# Side-chain swaps in a nanobody against a DUF86 protein

The target is a DUF86 domain-containing protein from Sulfobacillus.

Target sequence, possibly one domain of the protein: MMARPRAYLEQILQSLDRIASYAADGSRAFFESPLLQDGIVHNLELIGASVKELPADLLAGYPDIPWSSIARMRDRLAHHYLGLDLELVWEVVGHDLPPLKDAVVAMLRTMGQVPE

Starting nanobody, numbered sequentially along the chain: QVKLEESGGGSVQAGGSLRLSCAASGHTSNIYLMGWFRQVPGKEREGVARIRRSDGRTWYADSVRDRFTISQDNAKNTVYLQMNSLKLEDTAIYYCTLKARIPGEIFPEREVWGQGTQVTVSS

The two are predicted to dock like this:
Amino acid sequence: MMARPRAYLEQILQSLDRIASYAADGSRAFFESPLLQDGIVHNLELIGASVKELPADLLAGYPDIPWSSIARMRDRLAHHYLGLDLELVWEVVGHDLPPLKDAVVAMLRTMGQVPE
Amino acid sequence: QVKLEESGGGSVQAGGSLRLSCAASGHTSNIYLMGWFRQVPGKEREGVARIRRSDGRTWYADSVRDRFTISQDNAKNTVYLQMNSLKLEDTAIYYCTLKARIPGEIFPEREVWGQGTQVTVSS
């Protein structure tokens, strides 16, 4: 069975939108709320899992996105049981996720124009 | 390749003030956090203060809260530690530190430390 990259892209976009919602009240709310922290971390893990399923030739069209590092996010986050760096998590949300969202939206638009 | 250069340490009587400076040079665009640790010989290093580069939010150890102030000048890639109402127990080597992203990676980080500057508080 061939991979279905559209479904994984939609899952990534949903997780990005949830993270944006959880981050909407700013860094103070994030650092003071284990619930927001857990919600953001969980959705980062889901993004990593979904990126692992995307075909390499699709990713090659967006070389400025660190796809292999994103694909490893679940393993990286799971292995920080005793020392998760919340400052780095917040930095990732603000710095790395917006370009990822732009790329995912662009991929989805391209697939809508030329259905597979 | 980021370097830290500290200055401003020295000797002061209890109740006095000092201002430490720490300038980052090199590839500074990936710095997201700067701060200060201190170490009394024979004891573990302890965090003193830190500042997030993007929004200027600060954190302080309880032992220095309301006496020390961290600030930044992002145009100069420099952070400052204003130390007021100094006590004998503030005597330590003060290290400037930073954390930076590694280009092309998510979640890897580079931590850089200065060489340290001595602060000595006497009665």

All structures here are computed, so every effect on binding is a prediction rather than a measurement.

## Step 1: I106G

The I106G variant is predicted to be a much weaker binder than the template, the best design so far and at this point the starting nanobody. I106, in the binder's CDR3 loop, packs against target P66, I70, V92 and D96, and its backbone hydrogen-bonds to S69. With glycine, no reliable bound arrangement emerges. Losing the side chain probably both empties a largely nonpolar patch and loosens the loop.

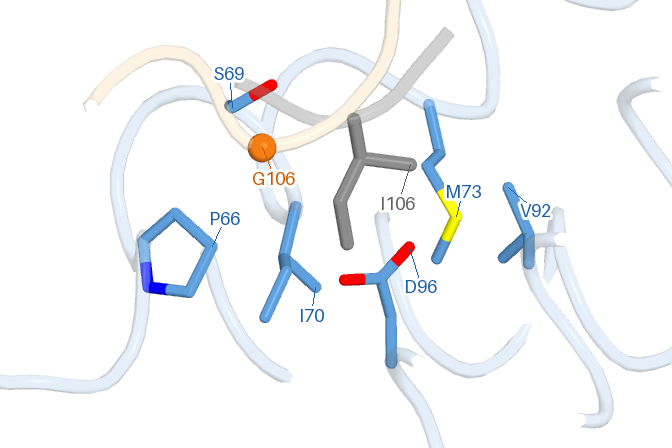
I106G, overlaid on the template's pose near target P66, I70, V92 and D96, with the old side chain gray, the new residue orange and target residues blue. Dashes in these pictures mark polar contacts in a single prediction; only those that persist from model to model count as bonds in the text.

## Step 2: R101E

The R101E mutant should bind the target far less avidly than the template. In CDR3, R101 lies against target E91 and H95, forming a salt bridge to the first and a hydrogen bond to the second. The mutant cannot be placed on the target with confidence. A likely cause is that glutamate brings negative charge to an already acidic helix face.

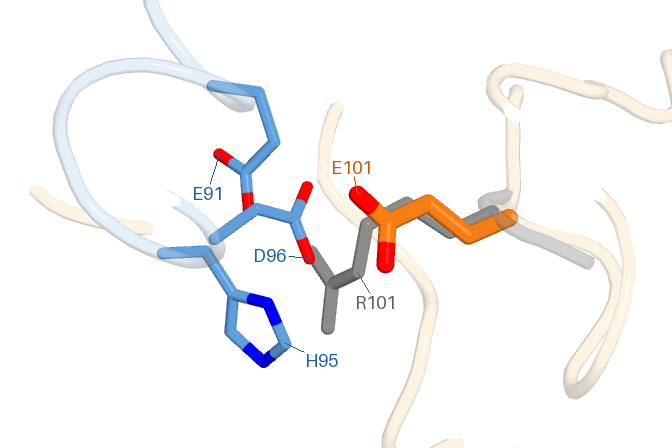
R101E, overlaid on the template's pose beside target E91, H95 and D96.

## Step 3: F107A

In simulations of the complex, the F107A variant binds far less favorably than the template. The ring of F107 in CDR3 occupies a hydrophobic pocket lined by target M73, L77, L88, V89 and V92. Alanine yields no dependable model of the complex, presumably because a methyl group cannot fill that space.

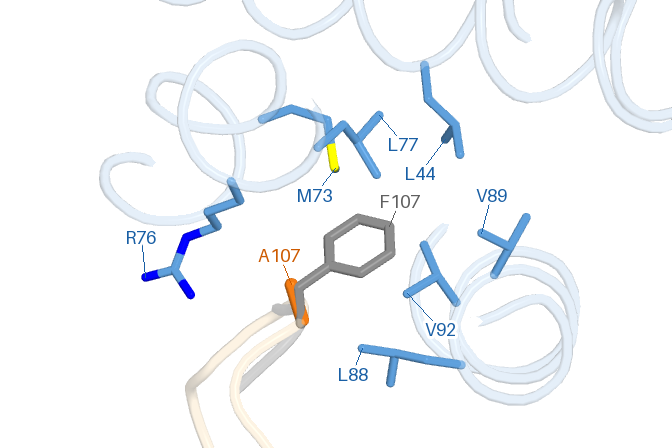
F107A with target M73, L77, L88, V89 and V92.

## Step 4: R57Y+P108K

Set against the template, the R57Y+P108K variant is predicted to be a stronger binder. In CDR2, R57 presses against target R28, putting positive charges together, whereas the neutral tyrosine only grazes it. In CDR3, lysine keeps proline's packing against target R76 but introduces a like-charge pairing of its own. Binder F107 also gains contact with target L44.

Relief of the repulsion at R28 is a plausible benefit, but neither swap is tested alone, so the credit cannot be assigned. Both pass into the new template.

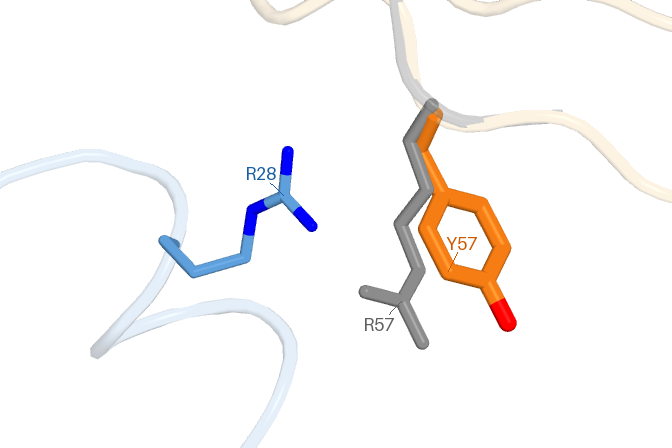
R57Y beside target R28, with the earlier binder overlaid on the new pose.

## Step 5: I106N

The I106N mutant is expected to bind much less avidly than the template. Asparagine keeps the backbone hydrogen bond to target S69, adds one to R76 and still touches D96, but gives up isoleucine's packing on S69, I70, M73 and V92. Since the two side chains are similar in size, this result and I106G together suggest that the site needs nonpolar bulk.

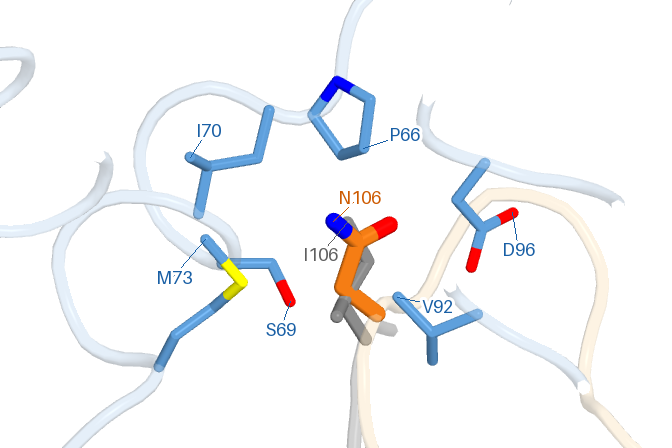
I106N with target S69, I70, M73, V92 and D96.

## Step 6: S54Q+F107W

In the modeled complex, the S54Q+F107W variant binds far less favorably than the template. S54 in CDR2 has no consistent target contact, and glutamine merely brushes target E91. Tryptophan retains most of phenylalanine's pocket contacts and adds a backbone hydrogen bond to target R76, but loses L44.

Meanwhile, binder I106 loses its hold on target S69 and M73, and binder R52 loses its salt bridge to target E87. The larger ring may displace its neighbors, although a contribution from S54Q cannot be excluded.

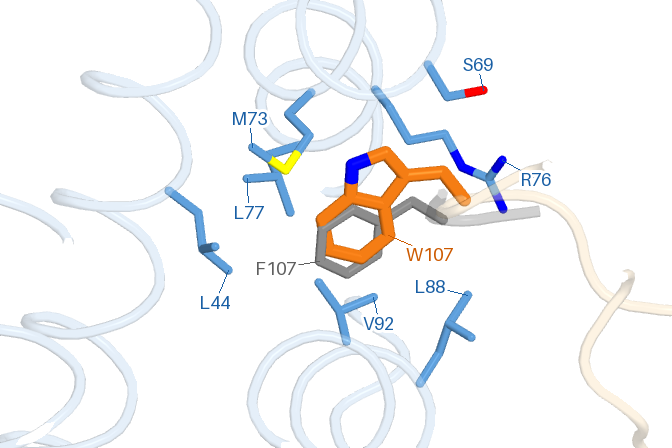
F107W with target M73, R76, L77, L88 and V92.

## Step 7: F107L

The F107L variant is computed to be a stronger binder than the template. Leucine keeps the contacts with target M73, R76, L77, L88, V89 and V92. It no longer reaches L44, and binder I106 stops packing on target S69, so added contact does not explain the gain. Leucine may simply fit the pocket more comfortably while supplying the bulk that alanine lacks. F107L joins the template.

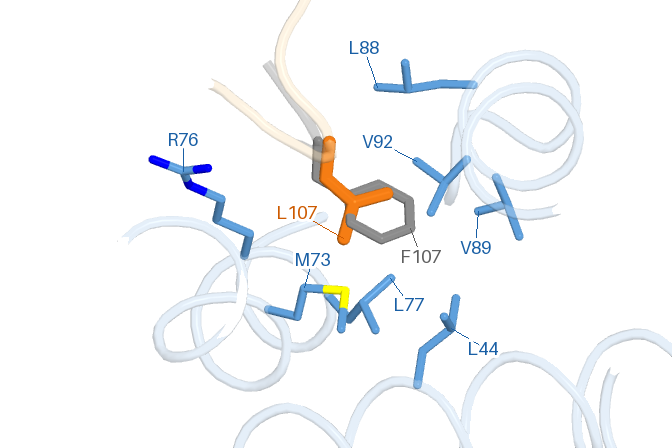
F107L with target L44, M73, L77, L88, V89 and V92.

## Step 8: Y32L

The Y32L mutant should bind far less avidly than the template. Y32 in CDR1 rests on target L88 and E91, and leucine touches the same residues. The changes lie elsewhere: binder R52 leaves target S27 and W90 for F31, and binder Y57 leaves target R28. New links from binder D55 to target S27 and binder R101 to target D96 apparently do not compensate. A flat ring at position 32 may help seat the neighboring loops.

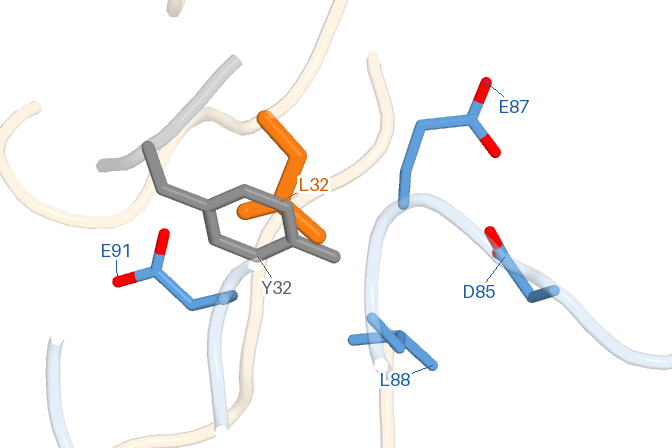
Y32L with target D85, E87, L88 and E91.

## Step 9: Y32R

In simulations, the Y32R variant binds much less favorably than the template. Arginine keeps the packing on target L88 and E91 and adds a salt bridge to D85, while binder R50 gains one to target E87. However, binder L33 loses contact with E87, and binder R52 again releases target S27 and W90. Complementary charge seems a poor substitute for the ring's shape.

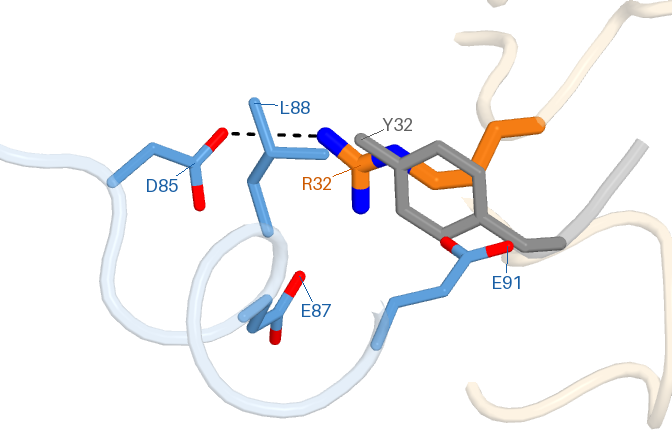
Y32R with target D85, E87, L88 and E91.

## Step 10: Y32L+L33I

Compared with the template, the Y32L+L33I variant is predicted to be a much weaker binder. Both CDR1 positions keep their partners, target L88 and E91 for position 32 and target E87 for position 33. Binder R52 shifts away from target S27 and W90, as it does with Y32L alone. That swap already carries a large penalty, so all that can be said of L33I is that it does not rescue it.

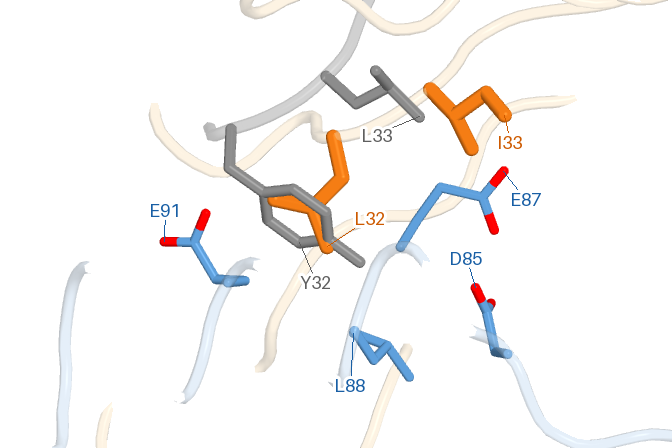
Y32L+L33I with target D85, E87, L88 and E91.

## Step 11: Y32F

The Y32F mutant should bind the target more avidly than the template. Phenylalanine removes only the hydroxyl and preserves the packing on target L88 and E91. Binder R50 gains a salt bridge to target E87, binder I106 trades target P66 for S69, and binder L107 loses target R76.

Given the leucine and arginine results, the aromatic ring appears to be what matters, and the hydroxyl may be costly to bury here. Y32F is carried into the template.

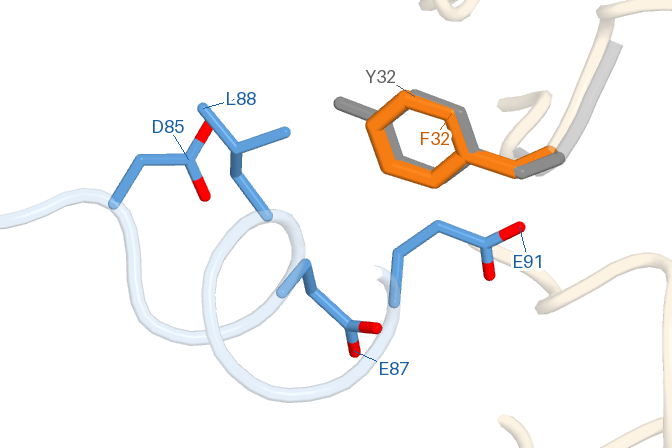
Y32F with target D85, E87, L88 and E91.

## Step 12: G104W

In the modeled complex, the G104W variant binds far less favorably than the template. G104 in CDR3 only skims target P66 and S69. Tryptophan packs against these and against I70, M73, V92, D96, L97 and L100, with a backbone hydrogen bond to D96.

The binder shifts on the target, however. Its R101 exchanges the salt bridge to target E91 for one to D96 and loses the hydrogen bond to H95, while its E105 loses the hydrogen bond to target S69. The ring probably gains its contacts at the expense of a better overall fit.

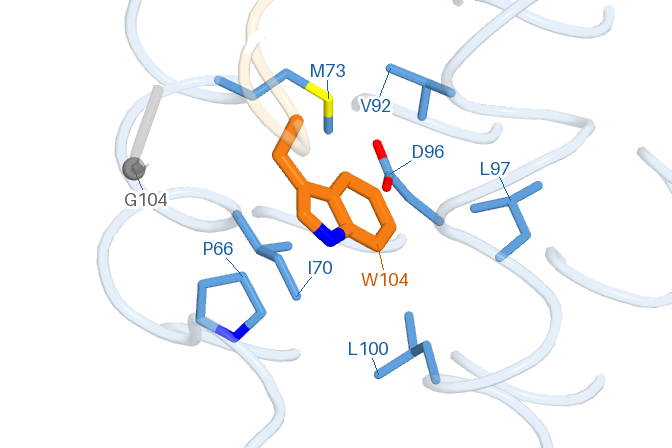
G104W among target P66, I70, M73, V92, D96, L97 and L100, with the template overlaid on the new pose.

## Step 13: R50N+Y57R

The R50N+Y57R variant is predicted to be a much weaker binder than the template. In CDR2, asparagine gives up the salt bridge from R50 to target E87. Y57 now lies against target R28 and F31, whereas the restored arginine packs on S27 and F31 and takes over the pairing with E87. Binder R52 also loses its hydrogen bond to target S27. The replacement bridge seems insufficient, but either swap could be responsible.

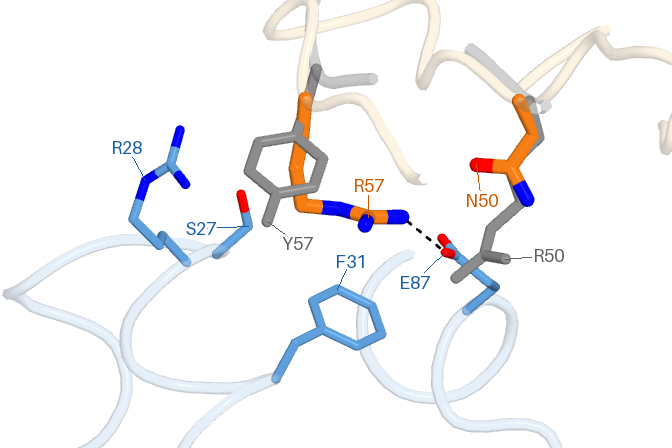
R50N+Y57R with target S27, R28, F31 and E87.

## Step 14: E109S

The E109S mutant should bind about as well as the template. E109 in CDR3 touches target L88 and sits near the like-charged D85. Serine keeps the L88 contact and removes the charge pairing, so any repulsion there is probably minor. The template retains E109.

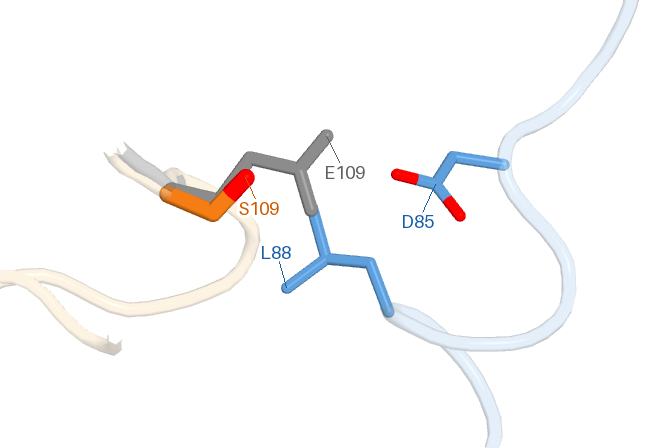
E109S with target D85 and L88.

## Step 15: R101T

In simulations, the R101T variant binds far less favorably than the template. Threonine still touches target E91 but loses the salt bridge and all contact with H95. Binder L33 and R50 also lose their contacts with target E87. Because a neutral residue fares poorly as well as an acidic one, arginine's reach and positive charge appear valuable in themselves.

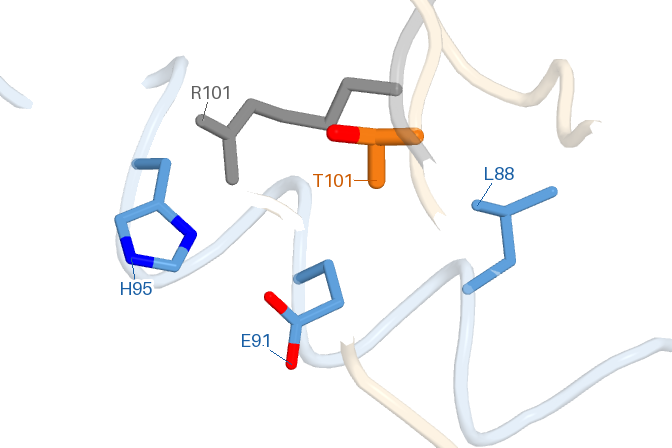
R101T with target L88, E91 and H95.

## Step 16: L33R

Set against the template, the L33R variant is computed to be a much weaker binder. Like leucine, arginine packs on target E87, and it adds salt bridges to D85 and E87. Yet binder R50 loses its own bridge to E87, and binder R52 lets go of target S27 and W90. The newcomer probably competes with the arginines already serving this acidic patch.

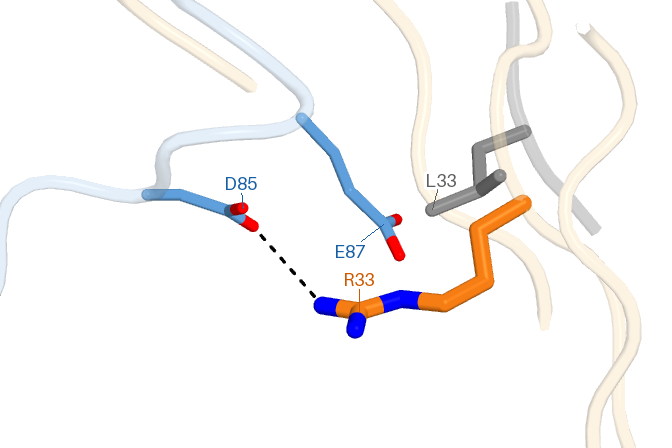
L33R with target D85 and E87.

## Step 17: F32N+Y57A

The F32N+Y57A mutant is expected to bind far less avidly than the template. Asparagine keeps contact with target E91 but loses L88, and alanine gives up the packing on target R28 and F31. The result agrees with a need for a ring at position 32, although removing both rings together leaves their separate costs unknown.

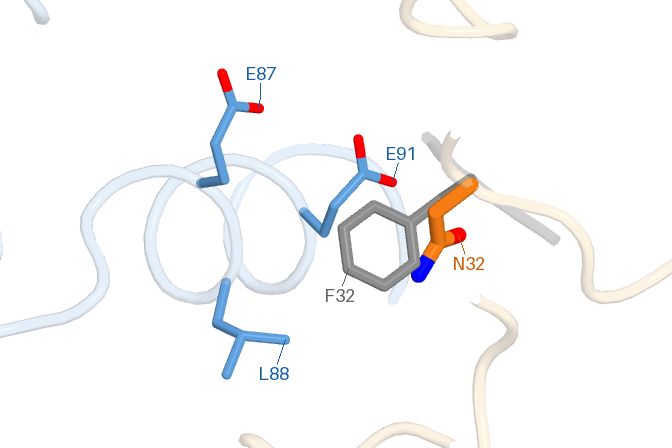
F32N with target E87, L88 and E91.

## The resulting design

The best design overall is Y32F+R57Y+F107L+P108K. It is predicted to bind far more strongly than the starting nanobody, and its interface is modeled with confidence.

Final sequence: QVKLEESGGGSVQAGGSLRLSCAASGHTSNIFLMGWFRQVPGKEREGVARIRRSDGYTWYADSVRDRFTISQDNAKNTVYLQMNSLKLEDTAIYYCTLKARIPGEILKEREVWGQGTQVTVSS

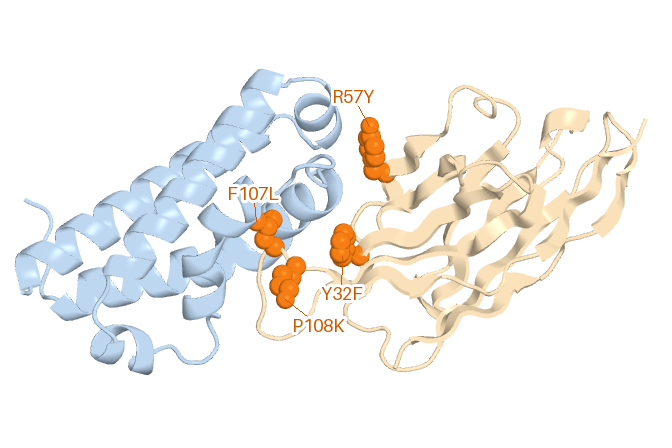
The whole final complex, with the target pale blue, the binder pale orange and the side chains changed from the start as orange spheres.

## What this target asks of a binder

The predictions favor a hydrophobic CDR3 core set against the target's helices. Binder position 106 calls for a nonpolar side chain such as isoleucine against target I70, M73 and V92. Position 107 does best with leucine in the pocket of target M73, L77, L88, V89 and V92. Alongside them, position 32 favors an aromatic ring, preferably phenylalanine, over target L88 and E91.

Around this core, the models favor well-placed positive charge. Binder R101 engages target E91 and H95, binder R50 and R52 pair with target E87, and binder K99 pairs with target D85. Of these, only R101 is tested on its own. Y57 and K108 are supported only as a pair, and position 109 accepts either glutamate or serine.

The predictions argue against shrinking 106 or 107 to glycine or alanine, making 106 polar, replacing R101 with a short or acidic residue, and crowding arginine into 32 or 33. Tryptophan is disfavored at 104 and possibly at 107. On this surface, an extra salt bridge or a larger contact patch is unlikely to help if it unseats the existing interface.